Q: How does this antibody Fv sit on its target, the sigma-54 factor interaction domain-containing protein from Halobacillus sp. BBL2006?

Target: MEDLLSLTQSFIDKYNDLFQMNVKVINEDAMHLLQQHTWPGNVRELEHTIEGTMNLITNEEFISIDNLPARLRKMYPDHQPLLEKGSKDGSPRTLKEKMSDMEKFYIQQTLKENNHNVSRTAKILGISRQSLQYRLRKYDL

Starting design: VH: QVQLQQSGADLVRPGASVKLSCTASGFNITKYSIHWVKQRPEQGLEWIGRILPLKGDIKYAPKFQDKATLTADTSSNTAYLQLSSLTSEDTAVYYCGRGLYDDSWGQGTTLTVSS VL: DIVMTQSQKLMSTSVGDRVSITCKASQIVSLYLAWYQQKPGQSPKPLIYLANRRNTGVPDRFTGSGSGTDFTLTINNVQSDDLADYFCLQFYGNIWTFGAGTKLELK

In silico complex, binder last:
Amino acid sequence: MEDLLSLTQSFIDKYNDLFQMNVKVINEDAMHLLQQHTWPGNVRELEHTIEGTMNLITNEEFISIDNLPARLRKMYPDHQPLLEKGSKDGSPRTLKEKMSDMEKFYIQQTLKENNHNVSRTAKILGISRQSLQYRLRKYDL
Amino acid sequence: QVQLQQSGADLVRPGASVKLSCTASGFNITKYSIHWVKQRPEQGLEWIGRILPLKGDIKYAPKFQDKATLTADTSSNTAYLQLSSLTSEDTAVYYCGRGLYDDSWGQGTTLTVSS
Amino acid sequence: DIVMTQSQKLMSTSVGDRVSITCKASQIVSLYLAWYQQKPGQSPKPLIYLANRRNTGVPDRFTGSGSGTDFTLTINNVQSDDLADYFCLQFYGNIWTFGAGTKLELK
Repeated sequence: MEDLLSLTQSFIDKYNDLFQMNVKVINEDAMHLLQQHTWPGNVRELEHTIEGTMNLITNEEFISIDNLPARLRKMYPDHQPLLEKGSKDGSPRTLKEKMSDMEKFYIQQTLKENNHNVSRTAKILGISRQSLQYRLRKYDL
Repeated sequence: QVQLQQSGADLVRPGASVKLSCTASGFNITKYSIHWVKQRPEQGLEWIGRILPLKGDIKYAPKFQDKATLTADTSSNTAYLQLSSLTSEDTAVYYCGRGLYDDSWGQGTTLTVSS
Repeated sequence: DIVMTQSQKLMSTSVGDRVSITCKASQIVSLYLAWYQQKPGQSPKPLIYLANRRNTGVPDRFTGSGSGTDFTLTINNVQSDDLADYFCLQFYGNIWTFGAGTKLELK
């Protein structure tokens, strides 16, 4: 079996020349995602994927997860389950803690996407402005 | 510019726990693996593990499976390394880094475990 | 577990010389190999990725070669600024393993 990294890099080099680009490499996280895919189209499917990815890249030195087609990214969505921050004793997080972390994450992401506009964010999240402000204080946002 | 700023030097007693921080600027840690590396002079560089916050994907080197805990706080763009049950063998410099082909490494945190 | 062996712990050289630092993997790692430079009191600096590609800002006198299990970092026309520790790193399977390092010093 040919090495997927060697093939991927070979295609990056090819399309750098053809598209007049300077993408150096695929990063480790994107490469790991490619390794999890079964590649039913084999080398041809891989080449098409890299060509399509590079055709959409602007001013980037490497291919990251965000550059890969959505069908490959479905295992790694942009919105991530919340990660536990410094669990005091390393014990599993409770359901309440998990739900609270999820709420904080979505509030924070929606604020960011809306330039920290509280009124607009509350509307998008389907809660009152006052309810959102309470949660912003609660989560120290 | 991409930067990783690590917490300052720490002096701790054996048996304690410590939590080292690595704060990113110029990129969002959610979408990148943050790697942690330990360095003692006689042992060189040792990989502790990595965390990819995007999927909650964490991997530890077997030696550090029961010693280290990796976490991240995406709201503060900070990754953490917690070390437990400290001994003199944990005295080292600890680095965080974003990857193999970019030069974004933290400045290192010196941890001294002394009784 | 993959073991990375740098058989030379210390190499003595002179400015202007050519030095070759070797690294052997206990199993095939293909192009999943990088080289790092570290000067006293500093963070490791990446030199070479994918076994033979120079990172941004790395002088042409640094050359990586090899594939599979046997890898070499060659420094042509050694400069005093090149005196440092050099580590190989394998990352096959998204798991990192460093070699023990090779220290380069002046005669």

A: Every structure and outcome here is computed, with nothing measured by experiment. Numbering is sequential along each chain; binder residues carry VH or VL, and unprefixed ones are the target's.

VH Ser33, VH Leu52, VH Leu100 and VL Trp96 gather around the target's acidic Glu28 and Asp29. VH Tyr101, VL Tyr49 and VL Leu50 cover Val25. Salt bridges join VH Lys31 to Asp66 and VL Arg53 to Asp13. Each round is compared with the parent, the best design so far.

Q: VH Leu100 rests against Glu28. Tell me whether mutating VH leucine 100 to lysine affects binding.

A: It seems to: predicted binding weakens sharply, and the parent stays. No reliable pose emerges, so contacts can't explain it. Lysine looks suited to a glutamate, but burying its charge may cost more than the pairing returns.

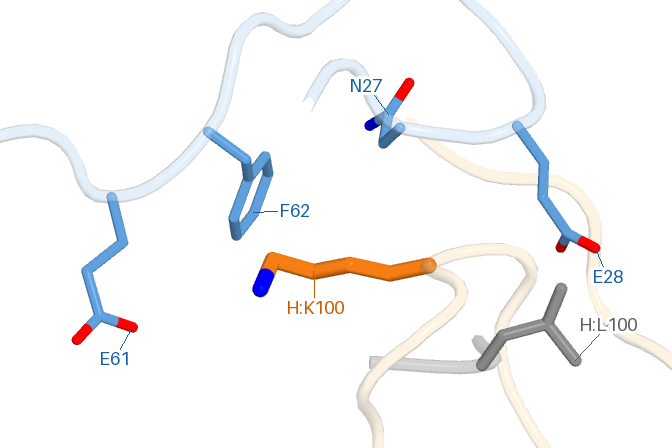
VH leucine 100 to lysine on the parent's pose, with the old side chain gray, the new orange, and target Asn27, Glu28, Glu61 and Phe62 blue. Here and below, any dashes link polar atoms that lie close in one sampled model; the text goes by what most predictions agree on, which may be fewer bonds.

Q: VH Leu54 meets Asp78, VL Leu31 grazes Leu5 and Ser6, and VL Arg53 touches Gln9 besides pairing with Asp13. Is binding gained or reduced with VH leucine 54 to lysine, VL leucine 31 to tyrosine and VL arginine 53 to glutamate together?

A: Greatly reduced, in the prediction, with no dependable pose. The glutamate might repel Asp13, but no single mutation can be blamed.

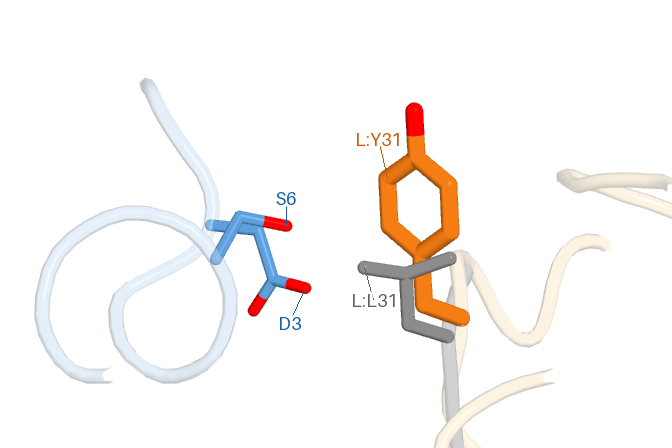
VL leucine 31 to tyrosine on the parent's pose, near target Asp3 and Ser6.

Q: VL Tyr32 hydrogen-bonds to Asp3 and Gln35 and leans on Leu5. With VL tyrosine 32 to lysine, does the binder become less sticky?

A: No, it is predicted to be about equally sticky, so the parent stays. Lysine keeps only Leu5. As the pose shifts, Lys24 trades its hydrogen bond with VL Thr56 for bonds with VL Tyr49 and VL Asn55, and VL Asn94 bonds to His32, perhaps offsetting the losses.

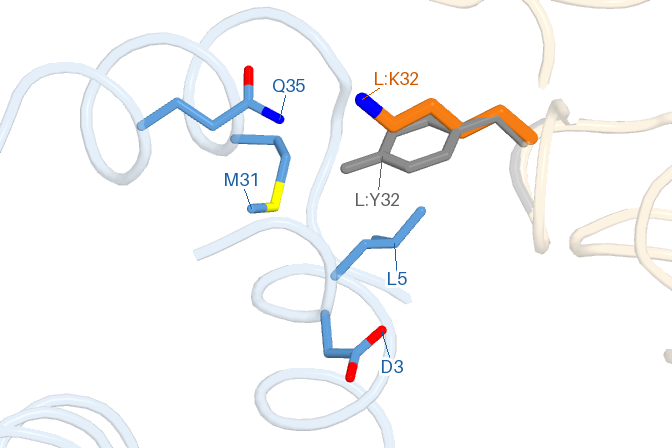
VL tyrosine 32 to lysine, with target Asp3, Leu5, Met31 and Gln35.

Q: VH Tyr101 lies against Val25, Asn27 and Phe62. Is binding preserved, improved or reduced following VH tyrosine 101 to valine?

A: Reduced, as modelled. The pose moves, and valine reaches Val25 and Phe62 but misses Asn27. The broad ring probably spans this patch better than a short, branched side chain.

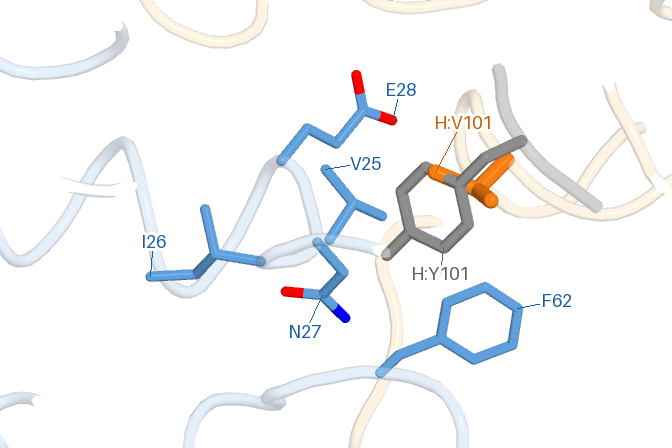
VH tyrosine 101 to valine, with target Val25, Asn27 and Phe62.

Q: Is VL arginine 53 to leucine likely to make the binder stickier, given the arginine's contacts with Gln9 and Asp13?

A: No, predicted binding is about unchanged. Leucine turns to Val25, and in the shifted pose VL Tyr49 hydrogen-bonds to the backbone of Ile26 and Glu28. Those gains may balance the loss of the salt bridge and some packing elsewhere.

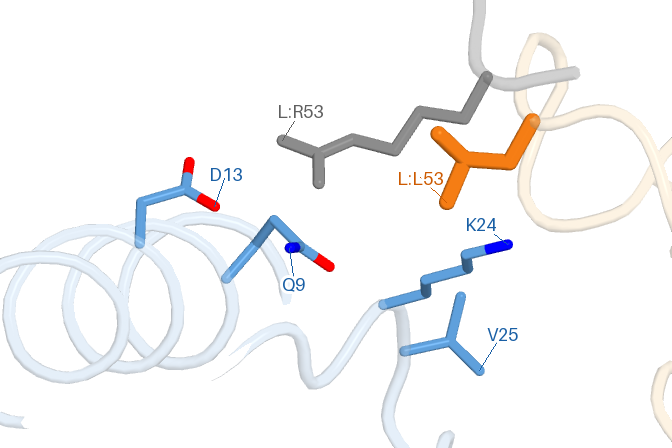
VL arginine 53 to leucine, with target Gln9, Asp13 and Val25.

Q: The parent still has VL Tyr32 against Asp3, Leu5 and Gln35. Does VL tyrosine 32 to asparagine affect binding?

A: It seems to: predicted binding improves, and this becomes the parent. Asparagine only brushes Leu5, but the pose shifts and VH Leu100 gains a backbone hydrogen bond to Glu28. A shorter side chain may let the binder settle better elsewhere.

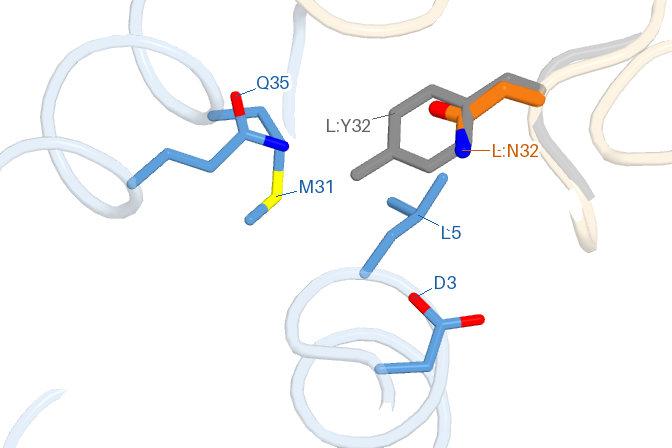
VL tyrosine 32 to asparagine, with target Asp3, Leu5, Met31 and Gln35.

Q: VL Asn55 just reaches Lys24. Is binding gained or reduced with VL asparagine 55 to alanine?

A: Reduced, by the prediction. Alanine makes no lasting contact. VH His35 gains a hydrogen bond to Glu28, but VH Leu100 loses both its bond and its packing there, which suggests an indirect effect.

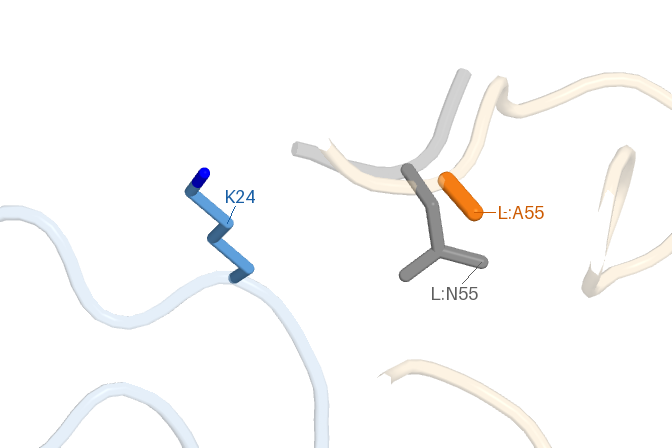
VL asparagine 55 to alanine, with target Lys24.

Q: VH His35 lightly touches Glu28. With VH histidine 35 to lysine, does the binder become less sticky?

A: Yes, it is expected to be less sticky. Lysine never settles against the target, despite the nearby acid. The pose shifts, taking VL Leu31 off Ser6 and breaking the hydrogen bonds from VL Trp96 to Glu28 and VL Asn94 to Asp29. A long, charged side chain may fit poorly here.

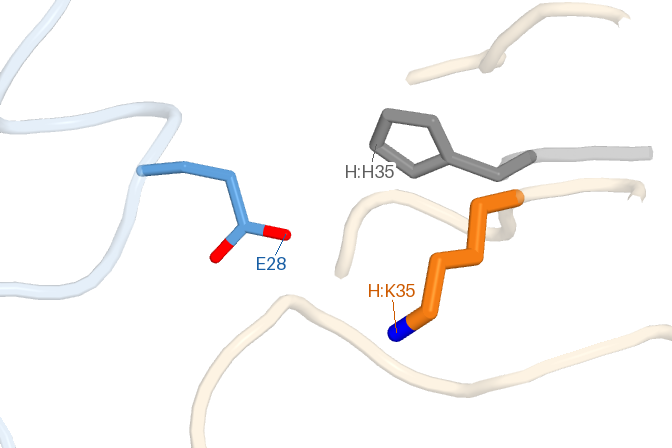
VH histidine 35 to lysine, with target Glu28.

Q: VL Leu50 nestles among Leu5, Gln9 and Val25. Is binding preserved, improved or reduced following VL leucine 50 to tryptophan?

A: Reduced, as computed. Tryptophan keeps Leu5 and Val25 and swaps Gln9 for Met31. Its bulk probably drives the accompanying shift, which costs the VH Lys55 salt bridge to Asp78, the VL Trp96 bond to Glu28 and the VL Leu31 contact with Ser6.

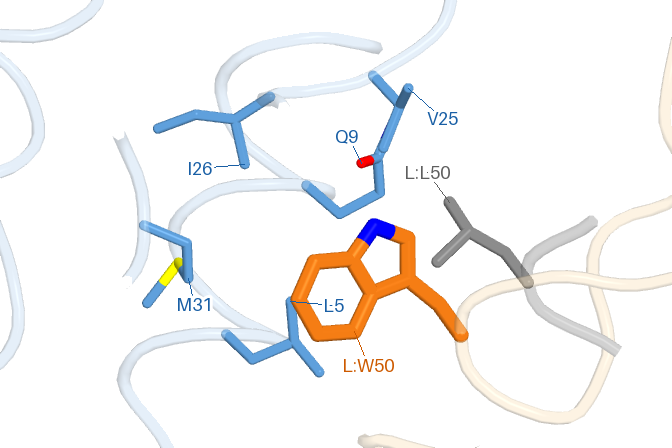
VL leucine 50 to tryptophan, with target Leu5, Gln9, Val25 and Met31.

Q: VH Ser33 and VL Asn94 hydrogen-bond to Asp29, VH Leu52 sits against it, and VL Asn94 also touches His32. Are VH serine 33 to isoleucine, VH leucine 52 to phenylalanine and VL asparagine 94 to glutamate together likely to make the binder stickier?

A: Yes, it is predicted to be stickier, and all three carry forward. VH Ile33 presses against Glu28, VH Phe52 covers Asp29 and His32, and VL Glu94 skims Gln35. In the new pose, VH His35 replaces VL Trp96 in bonding and packing with Glu28, VH Leu54 reaches Ile65, and VH Lys55 leaves Tyr76. Broader packing may outweigh the lost hydrogen bonds, though the credit belongs to the set.

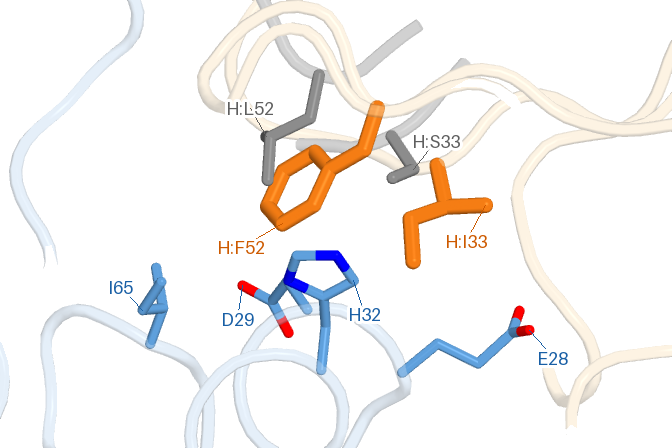
VH leucine 52 to phenylalanine and VH serine 33 to isoleucine, with target Glu28, Asp29, His32 and Ile65.

Q: VH Gly56 has no consistent partner on the target. Tell me whether VH glycine 56 to serine affects binding.

A: It doesn't appear to in the prediction, so glycine stays. Serine touches His79, a loop contact that apparently adds little.

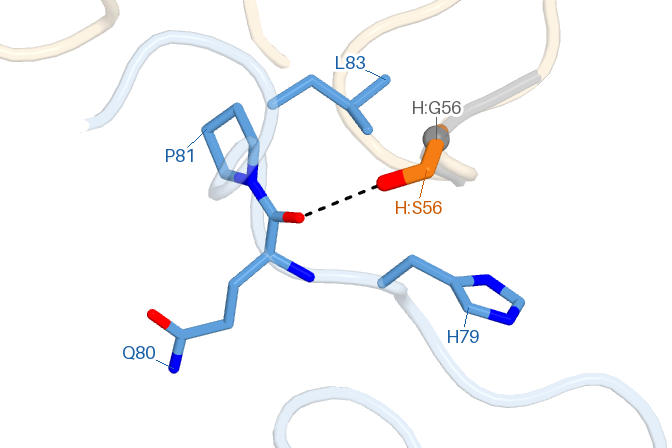
VH glycine 56 to serine, with target His79, Gln80, Pro81 and Leu83.

Q: Is binding gained or reduced with VH phenylalanine 52 to asparagine, where the ring covers Asp29 and His32?

A: Predicted binding is greatly reduced. There is no trustworthy pose to inspect, but a small polar amide probably cannot supply the ring's packing surface.

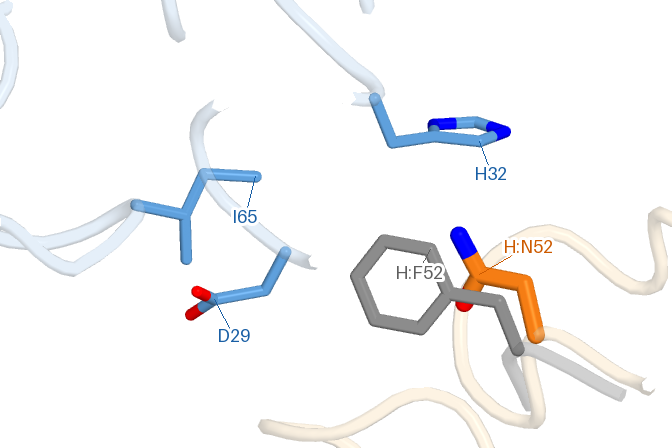
VH phenylalanine 52 to asparagine on the parent's pose, near target Asp29, His32 and Ile65.

Q: With VH phenylalanine 52 to lysine, at that same contact with Asp29 and His32, does the binder become less sticky?

A: Yes, far less sticky as modelled, again without a convincing pose. Leucine and phenylalanine both sit against the target here, so the position seems to need nonpolar bulk more than a charge to match Asp29.

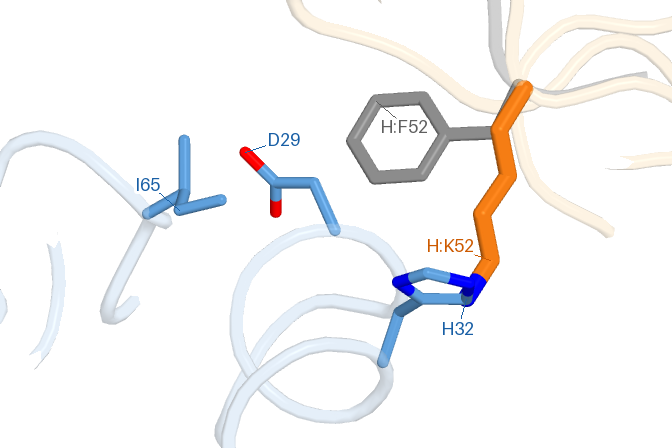
VH phenylalanine 52 to lysine on the parent's pose, near target Asp29, His32 and Ile65.

Q: VL Asn32 brushes Leu5. Is binding preserved, improved or reduced following VL asparagine 32 to glycine?

A: Preserved, in the prediction, and asparagine stays. Glycine makes the same faint contact, which fits the idea that small size matters more here than the amide.

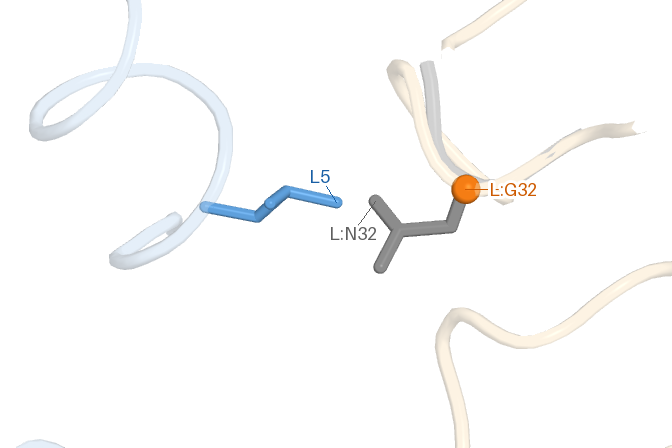
VL asparagine 32 to glycine, with target Leu5.

Q: VL Trp96 now only grazes Glu28. Is VL tryptophan 96 to proline likely to make the binder stickier?

A: No, it is predicted to be much less sticky. Proline holds no target contact. VH Tyr101 and VL Tyr49 gain bonds to the target's backbone, but VH Leu100 loses its packing against Glu28, VH Tyr101 leaves Asn27, and VL Thr56 loses a bond to Glu61. Tryptophan may brace the neighboring loops, or proline may distort its own.

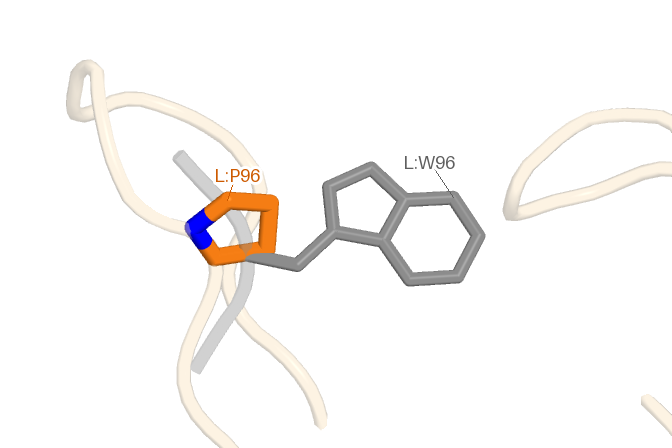
VL tryptophan 96 to proline, with no target residue near enough to draw.

Q: VL Ser30 is now in slight contact with Asp3. Does VL serine 30 to glutamate affect binding?

A: It seems to: computed binding improves, and the mutation is kept. Glutamate lies against Asp3, VL Asn32 hydrogen-bonds to Asp3, and VL Glu94 replaces VH Asp57 in bonding to His32. Two acids would ordinarily repel, so the benefit may come from these rearranged bonds.

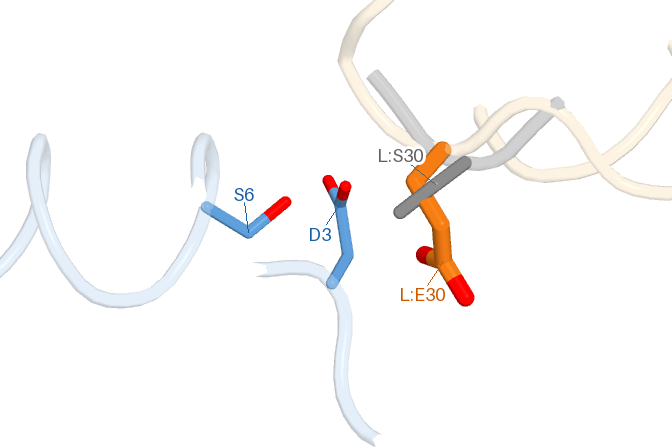
VL serine 30 to glutamate, with target Asp3 and Ser6.

Q: Which design comes out best overall?

A: That one, combining VH serine 33 to isoleucine, VH leucine 52 to phenylalanine, VL serine 30 to glutamate, VL tyrosine 32 to asparagine and VL asparagine 94 to glutamate. It is predicted to bind far better than the start, with a confidently modelled interface.

Final design: VH: QVQLQQSGADLVRPGASVKLSCTASGFNITKYIIHWVKQRPEQGLEWIGRIFPLKGDIKYAPKFQDKATLTADTSSNTAYLQLSSLTSEDTAVYYCGRGLYDDSWGQGTTLTVSS VL: DIVMTQSQKLMSTSVGDRVSITCKASQIVELNLAWYQQKPGQSPKPLIYLANRRNTGVPDRFTGSGSGTDFTLTINNVQSDDLADYFCLQFYGEIWTFGAGTKLELK

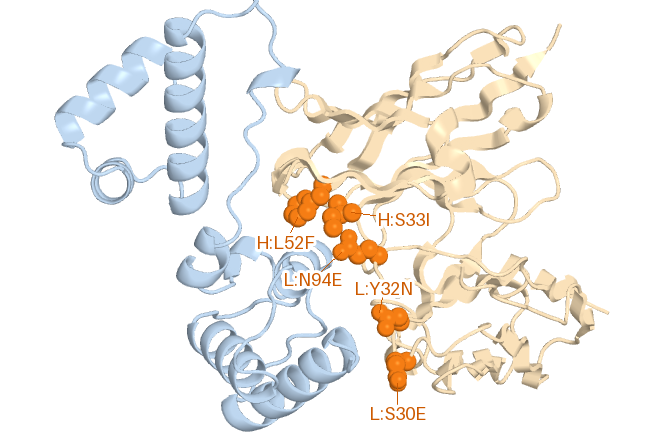
The whole final complex, with the target pale blue, the binder pale orange and the mutated side chains as orange spheres.

Q: What does this target want from a binder?

A: The predictions favor close packing around Glu28, Asp29 and His32: nonpolar VH Ile33, VH Phe52 and VH Leu100, with hydrogen bonds from VH His35 and VL Glu94. Over Val25 they favor a ring at VH 101 and a medium-sized leucine at VL 50. Near Asp3 and Leu5 they favor a small residue at VL 32 and glutamate at VL 30. VH Lys31, VH Lys55 and VL Arg53 supply salt bridges, though leucine does about as well at VL 53 in the starting design.

They argue against lysine at VH 35, 52 or 100, however acidic the surface, and against a small polar residue at VH 52, valine at VH 101 or tryptophan at VL 50. They also favor keeping VL Asn55 and VL Trp96, which seem to support the interface while making little contact themselves.